# Side-chain substitutions in a nanobody modelled against a clostridial DUF5615 protein

The target is a DUF5615 domain-containing protein from Clostridia, or possibly one domain of it: MNFVADESVDRDIVIAIRSSGHMVTYVAEMEPGITDEVVLNLANKLQAVLITSDKDFGEIVFRQGRVAAGVVLVRLMALSQETKARLVAGELNKHLDELRGAFSVITRNRLRIRKMR

Starting nanobody, numbered sequentially along the chain: QVQLQESGGGLVQAGGSLRLSCAASGRTIENLIIGWFRQAPGKEREFVAAVMAIIGRTYYADSVKGRFTISRDNAKNTVFLQMNSLKPEDTAVYYCAGQELNGNPRREEYYAYWGKGTQVTVSS

Backbone model:
Amino acid sequence: MNFVADESVDRDIVIAIRSSGHMVTYVAEMEPGITDEVVLNLANKLQAVLITSDKDFGEIVFRQGRVAAGVVLVRLMALSQETKARLVAGELNKHLDELRGAFSVITRNRLRIRKMR
Amino acid sequence: QVQLQESGGGLVQAGGSLRLSCAASGRTIENLIIGWFRQAPGKEREFVAAVMAIIGRTYYADSVKGRFTISRDNAKNTVFLQMNSLKPEDTAVYYCAGQELNGNPRREEYYAYWGKGTQVTVSS
Repeated sequence: MNFVADESVDRDIVIAIRSSGHMVTYVAEMEPGITDEVVLNLANKLQAVLITSDKDFGEIVFRQGRVAAGVVLVRLMALSQETKARLVAGELNKHLDELRGAFSVITRNRLRIRKMR
Repeated sequence: QVQLQESGGGLVQAGGSLRLSCAASGRTIENLIIGWFRQAPGKEREFVAAVMAIIGRTYYADSVKGRFTISRDNAKNTVFLQMNSLKPEDTAVYYCAGQELNGNPRREEYYAYWGKGTQVTVSS
């Protein structure tokens, strides 16, 4: 599956998703100054799910339908980078066929999924 | 699979210009990052420039900024490296390389597809 991760996503999470066999375009590996508009355009051109840890950005993007393939919001606190990475990769792989067109939130305890009508 | 073939290498005097081409076949470059790396005798291969073909975003090593320009023509399935103000230290074998949109444009270990290289020699 194709993902675009914005700069709010930890590098170890991106590495773990890639190691699971997914394509992740990671904005933090690009030059500084890439705007949110460029990120959203890239996600749609790639038909990629947006991954972000920025709650307000993720919710606005999904509510406005800015990313057709869907949004994954990562809300993980007080965990090691290694544990966050394994948890995110594990949850994405378990629910892969449910991510498209959805707003999915990953917390310590579960994945919550909300479809747009 | 994508195959990459470089052309345009040669001998040029210091201060001169050279234009390298990287023609791709087998797949469109539009969903790839295409980069140029170079290796001088006795040195490790180093990053020169890259372009994310889908949006045209470019990346440069500090040593070539302002002198080299990378560009792409998605319709021709080709990437170009315009090298101006060439110096003897630019002498190297130049490699075109490609990667999926799944890695760092500057890091050689993310590139899965490699051309055979073309020699660029800059004389004093």

All structures and outcomes here are computed predictions, and none has been measured.

Variant 1. With N102S in CDR3, the nanobody is predicted to bind more weakly than the starting sequence. Serine keeps a polar group at this position but shortens its reach. Neither sequence can be placed reliably on the target, so the difference cannot be traced to a contact. The starting sequence remains the parent.

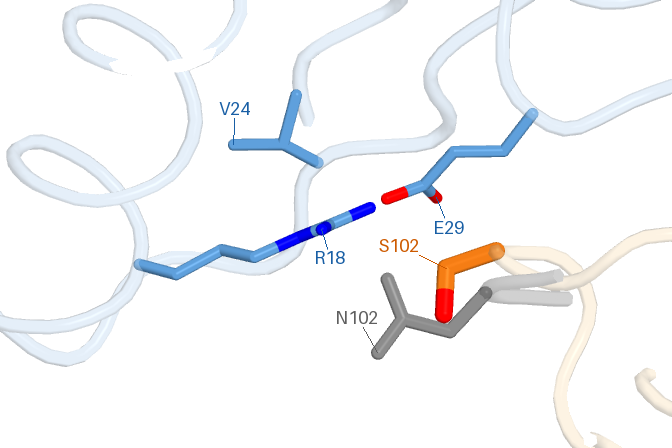
N102S near target Arg18, Val24 and Glu29, with the old binder laid onto the new pose; in the close-ups the old side chain is gray, the new one orange and target residues blue. In every panel, a dashed line is a polar contact in that particular model; only those that persist from model to model count as bonds in the text.

Variant 2. G103I, also in CDR3, is expected to give a weaker binder. Isoleucine adds a branched side chain and restricts a backbone that glycine leaves flexible. Either effect could matter, but the binding mode is uncertain both before and after the substitution. Gly103 stays.

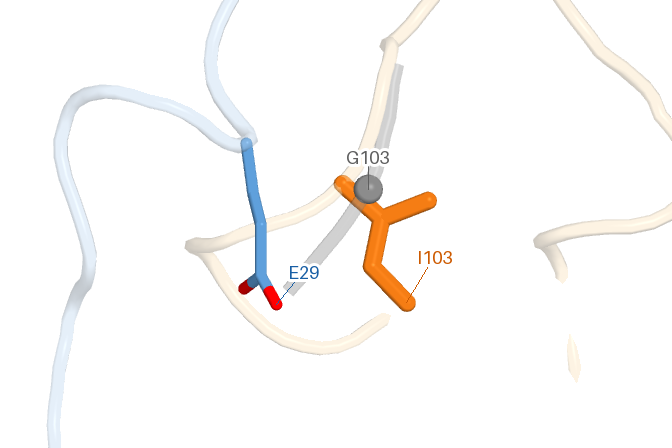
G103I beside target Glu29, with the old binder laid onto the new pose.

Variant 3. When I54N is made in CDR2, the modelled interaction gets weaker. An amide replaces a hydrocarbon of similar size, which suggests that nonpolar character is useful here, although there is still no dependable complex to show why. The parent keeps Ile54.

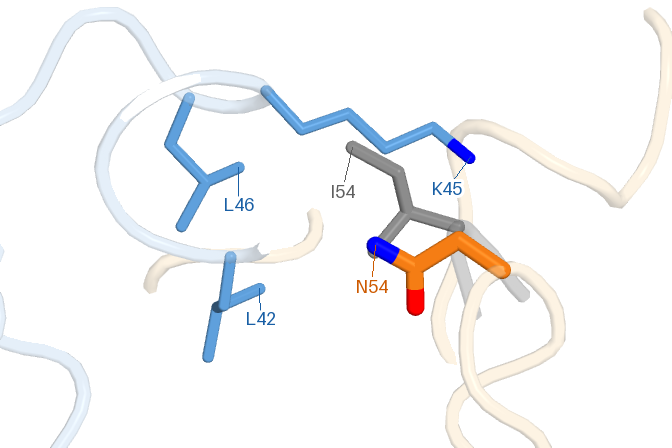
I54N with target Leu42, Lys45 and Leu46.

Variant 4. The CDR2 substitution M52I is predicted to make the nanobody bind more tightly. A defined complex now emerges, in which the binder's Ile52 rests against Met30 in a target helix. Isoleucine is as hydrophobic as methionine but shorter and less flexible, and it may offer a firmer surface to the target's pliable side chain. This variant becomes the parent sequence.

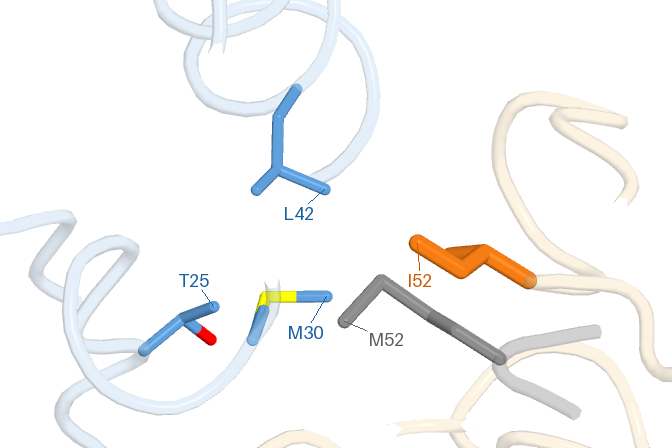
M52I with target Thr25, Met30 and Leu42.

Variant 5. R57S, in CDR2, is expected to yield a much weaker binder. In the parent, Arg57 forms a salt bridge with Glu31 in a target loop and lies against target Val38. Serine has no charge and is probably too short to reach either partner, and with it the complex is no longer well defined. Arg57 is retained.

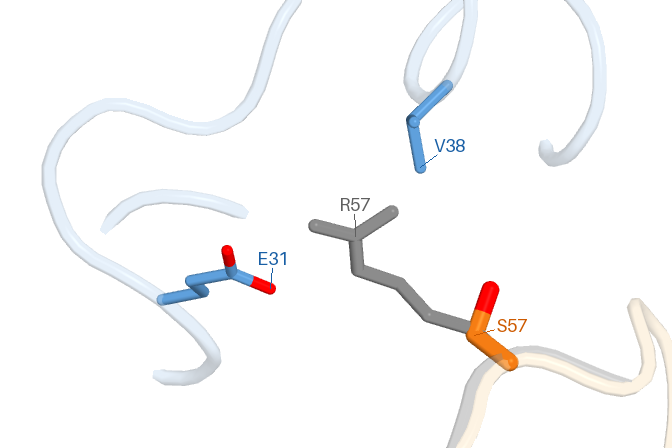
R57S with target Glu31 and Val38, the variant laid onto the earlier design's pose.

Variant 6. G103I is made again, now alongside Ile52, and the modelled interaction gets much weaker. The parent's Gly103 only grazes target Glu29 and Met30, yet replacing it leaves the nanobody without a reliable placement. A residue can matter while contributing little contact: glycine may permit a close approach, or a loop shape, that isoleucine prevents. The parent is unchanged.

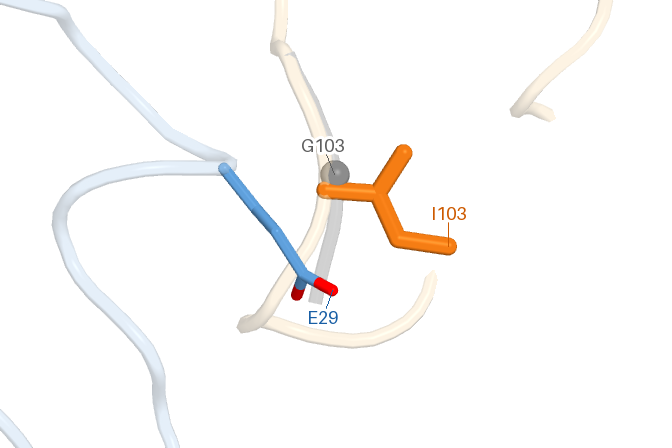
G103I beside target Glu29, the variant laid onto the earlier design's pose.

Variant 7. The combination N31W/I54E/G103N/P105Y is predicted to bind far more weakly. In the parent, Asn31 of CDR1 just brushes target Leu46, Ile54 lies against target Lys45 and Leu46, Gly103 skims target Glu29 and Met30, and Pro105 sits against that same methionine. The variant has no credible binding mode. Glutamate at 54 could in principle pair with the lysine, but it brings a charge next to the leucine, while the other substitutions all add bulk. Their effects cannot be separated, and none is kept.

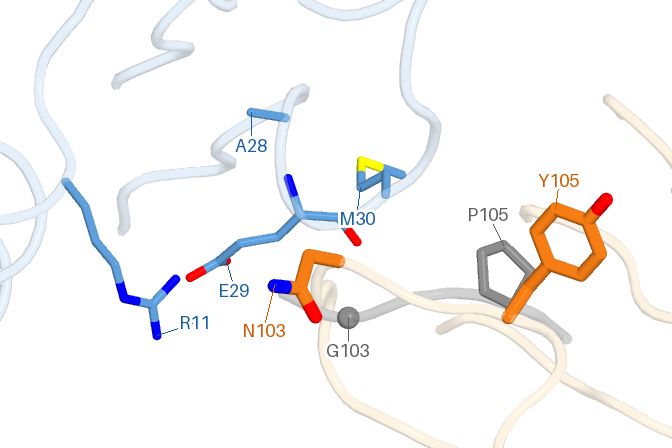
P105Y and G103N with target Arg11, Ala28, Glu29 and Met30, the variant laid onto the earlier design's pose.

Variant 8. A much weaker binder is expected from Y59D/L101I/N102L/G103P. The parent's Tyr59 both leans on target Glu31 and hydrogen-bonds to it, Leu101 meets target Leu46, and Asn102 lies along target Arg18 with a hydrogen bond to it. Aspartate at 59 would bring like charges together, leucine at 102 cannot make a side-chain hydrogen bond, and proline constrains the backbone where Gly103 leaves it free. Any of these, or the altered branching at 101, might explain why the variant finds no settled position. The parent stands.

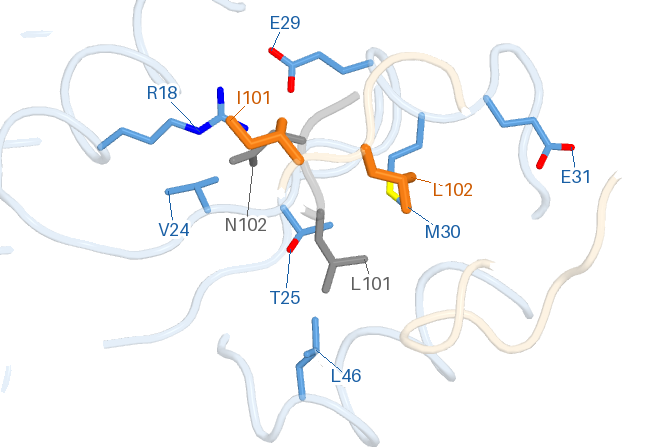
N102L and L101I with target Arg18, Val24, Thr25, Glu29, Met30, Glu31 and Leu46, the variant laid onto the earlier design's pose.

Variant 9. With Q99M in CDR3, the nanobody is predicted to bind much more tightly. Neither glutamine nor methionine at this position makes a persistent contact with the target. The difference appears farther along the loop, where the backbone of the binder's Gly103 gains a hydrogen bond to target Glu29. The effect thus seems indirect, with the less polar methionine perhaps helping CDR3 settle into a suitable shape. Met99 joins Ile52 in the parent sequence.

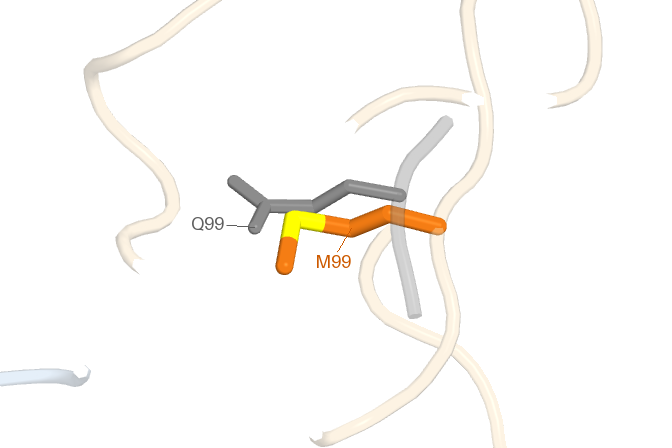
Q99M, with no target residue close enough to be drawn.

Variant 10. The modelled interaction gets much weaker on introducing G103W. The parent's backbone hydrogen bond from this position to target Glu29 needs no side chain, and with tryptophan present the whole complex becomes uncertain. As with isoleucine, the likely cause is a lack of room or the loss of a backbone conformation open to glycine. The substitution is discarded.

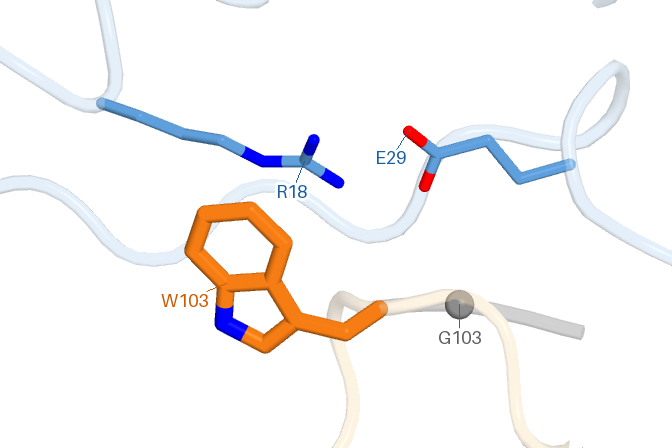
G103W with target Arg18 and Glu29.

Variant 11. L32F/I52M/R57L/N102G is expected to be a far weaker binder. The nanobody shifts on the target. Its residue 52, a methionine again, leaves target Met30 and only skims Thr25 and Leu42, while Leu57 lies against target Met30 in place of the arginine's contacts with Glu31 and Val38. The binder's Ile55 loses target Asn41, and its Tyr59 moves from target Glu31 to Met30. Residue 32 has no lasting contact in either form. New polar contacts do appear: Gly102 makes a backbone-to-backbone hydrogen bond with target Val24, and target Glu31 gains a hydrogen bond from the binder's Tyr60 backbone and a salt bridge with its Lys65. These apparently do not repay the disruption of CDR2, though no single substitution can be blamed. The parent is retained.

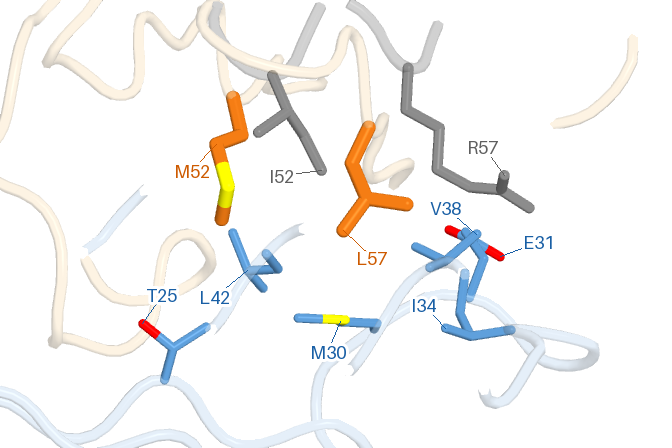
R57L and I52M with target Thr25, Met30, Glu31, Ile34, Val38 and Leu42.

Variant 12. T28S/A53V/R57H/N102I is predicted to bind more tightly. The binder's His57 trades the salt bridge for a hydrogen bond to target Glu31, and lies against both that residue and Val38. A full positive charge therefore seems dispensable if the side chain can still reach and bond to the glutamate. In the current parent, Asn102 has only glancing contact with target Arg18 and Glu29, whereas Ile102 nestles against Arg18 and Met23, plausibly using the hydrocarbon portion of the arginine. Binder residues 28 and 53 make no consistent target contact before or after. The new contacts point to positions 57 and 102, but no substitution is isolated, and all four pass into the parent sequence.

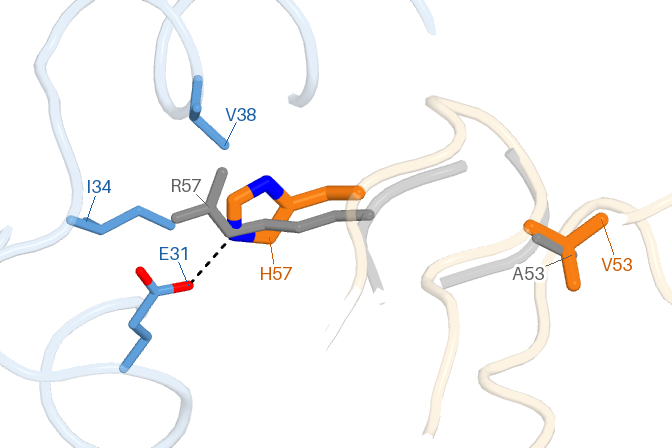
R57H and A53V with target Glu31, Ile34 and Val38.

Variant 13. I33M, in CDR1, makes the modelled interaction weaker. Both side chains touch target Met30 only lightly, but in the variant the binder's His57 no longer lies snugly against target Glu31. Ile33 may help to support CDR2, although the contacts do not show how. It remains in the parent.

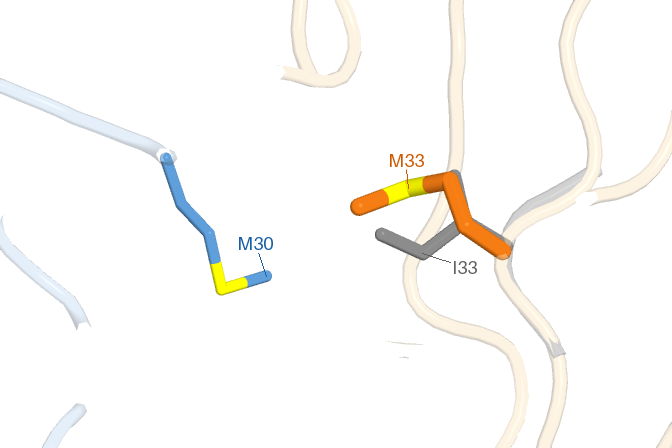
I33M beside target Met30.

Variant 14. The nanobody carrying Y59D/I102L/G103F/P105R is predicted to bind much more weakly. Each substitution alters a residue that engages the target: Tyr59 at target Glu31, Ile102 at Arg18 and Met23, Gly103 at Glu29, and Pro105 at Met30. No trustworthy complex remains. Phenylalanine fits the pattern of poorly tolerated side chains at 103, but aspartate facing a glutamate, or arginine facing a methionine, could also contribute. The effect of the mild change at 102 cannot be judged in this company, and nothing is carried forward.

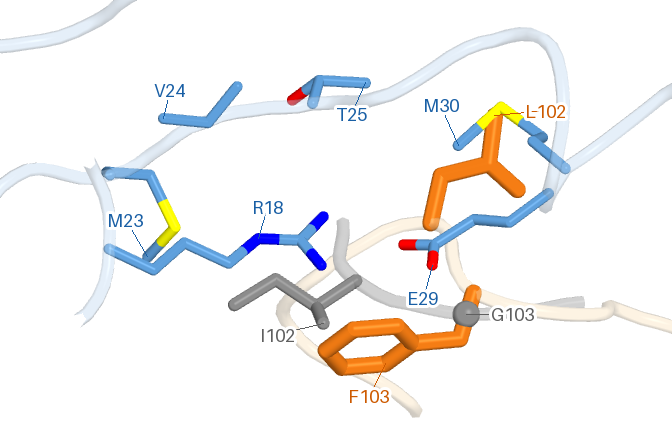
I102L and G103F with target Arg18, Met23, Val24, Thr25, Glu29 and Met30, the variant laid onto the earlier design's pose.

Variant 15. I55F, in CDR2, is expected to produce a much weaker binder. The parent's Ile55 fits against Asn41, Leu42 and Lys45 on one face of a target helix, while the variant cannot be positioned with any assurance. Phenylalanine is also hydrophobic, so its larger, flat ring is the probable difficulty. Ile55 is kept.

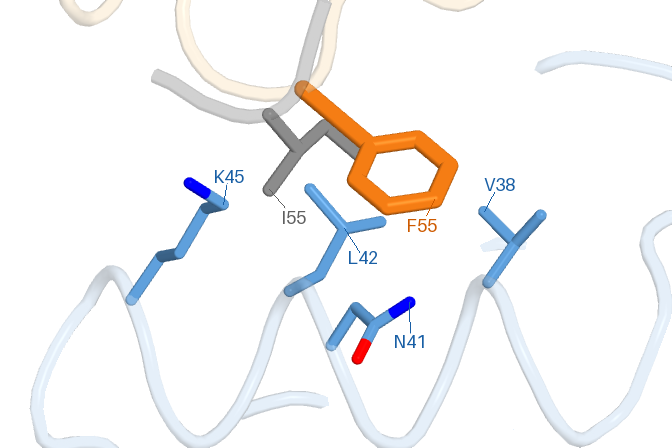
I55F with target Val38, Asn41, Leu42 and Lys45.

Variant 16. With N104L in CDR3, the modelled interaction gets much weaker. The parent's Asn104 is in only marginal contact with target Glu29 and Met30, which does not explain why the variant's binding mode becomes uncertain. Asparagine is common in tight turns and may help to shape the loop between the binder's Gly103 and Pro105. The parent keeps it.

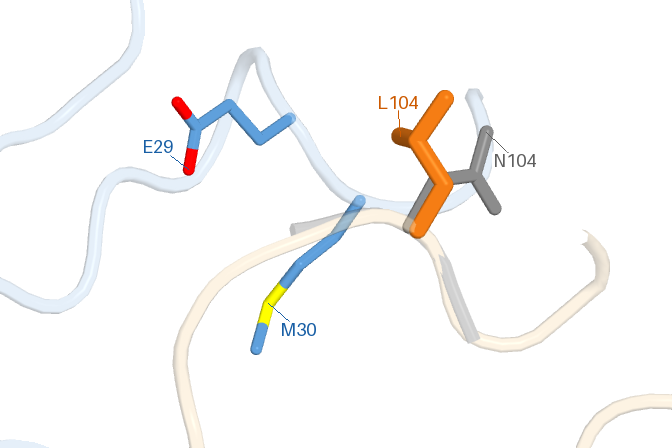
N104L with target Glu29 and Met30, the variant laid onto the earlier design's pose.

The best design overall is variant 12, which differs from the start by T28S/M52I/A53V/R57H/Q99M/N102I. It is predicted to bind far more tightly than the starting nanobody, through a confidently modelled interface.

Final sequence: QVQLQESGGGLVQAGGSLRLSCAASGRSIENLIIGWFRQAPGKEREFVAAVIVIIGHTYYADSVKGRFTISRDNAKNTVFLQMNSLKPEDTAVYYCAGMELIGNPRREEYYAYWGKGTQVTVSS

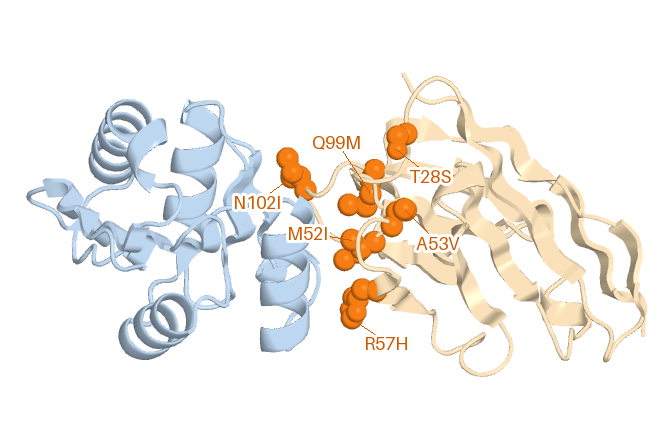
The whole final complex, with the target in pale blue, the binder in pale orange and the side chains that differ from the start as orange spheres.

Against this target, the predictions favor an interface carried by CDR2 and CDR3 and built largely from aliphatic side chains. The binder's Ile52 and Pro105 cover target Met30, and its Ile54 and Ile55 lie along the helix bearing Asn41, Leu42, Lys45 and Leu46. Binder Leu101 meets target Thr25 and Leu46 and makes a backbone hydrogen bond to Thr25, while Ile102 extends the contact to target Arg18 and Met23. The target's acidic residues are best met with hydrogen-bonding partners: Glu31 with the binder's Tyr59 and a histidine or arginine at 57, and Glu29 with the backbone of Gly103. The models also prefer Ile33, Met99 and Asn104 in the binder, probably as supports for the loops, since they have little or no contact with the target.

The predictions argue against replacing the binder's Gly103, and against methionine at 33 or 52, a polar residue at 54, an aromatic ring at 55, a short side chain at 57 and leucine at 104. Aspartate at 59, facing target Glu31, is chemically suspect as well, but it appears only in combination with other substitutions, so the case against it is less secure.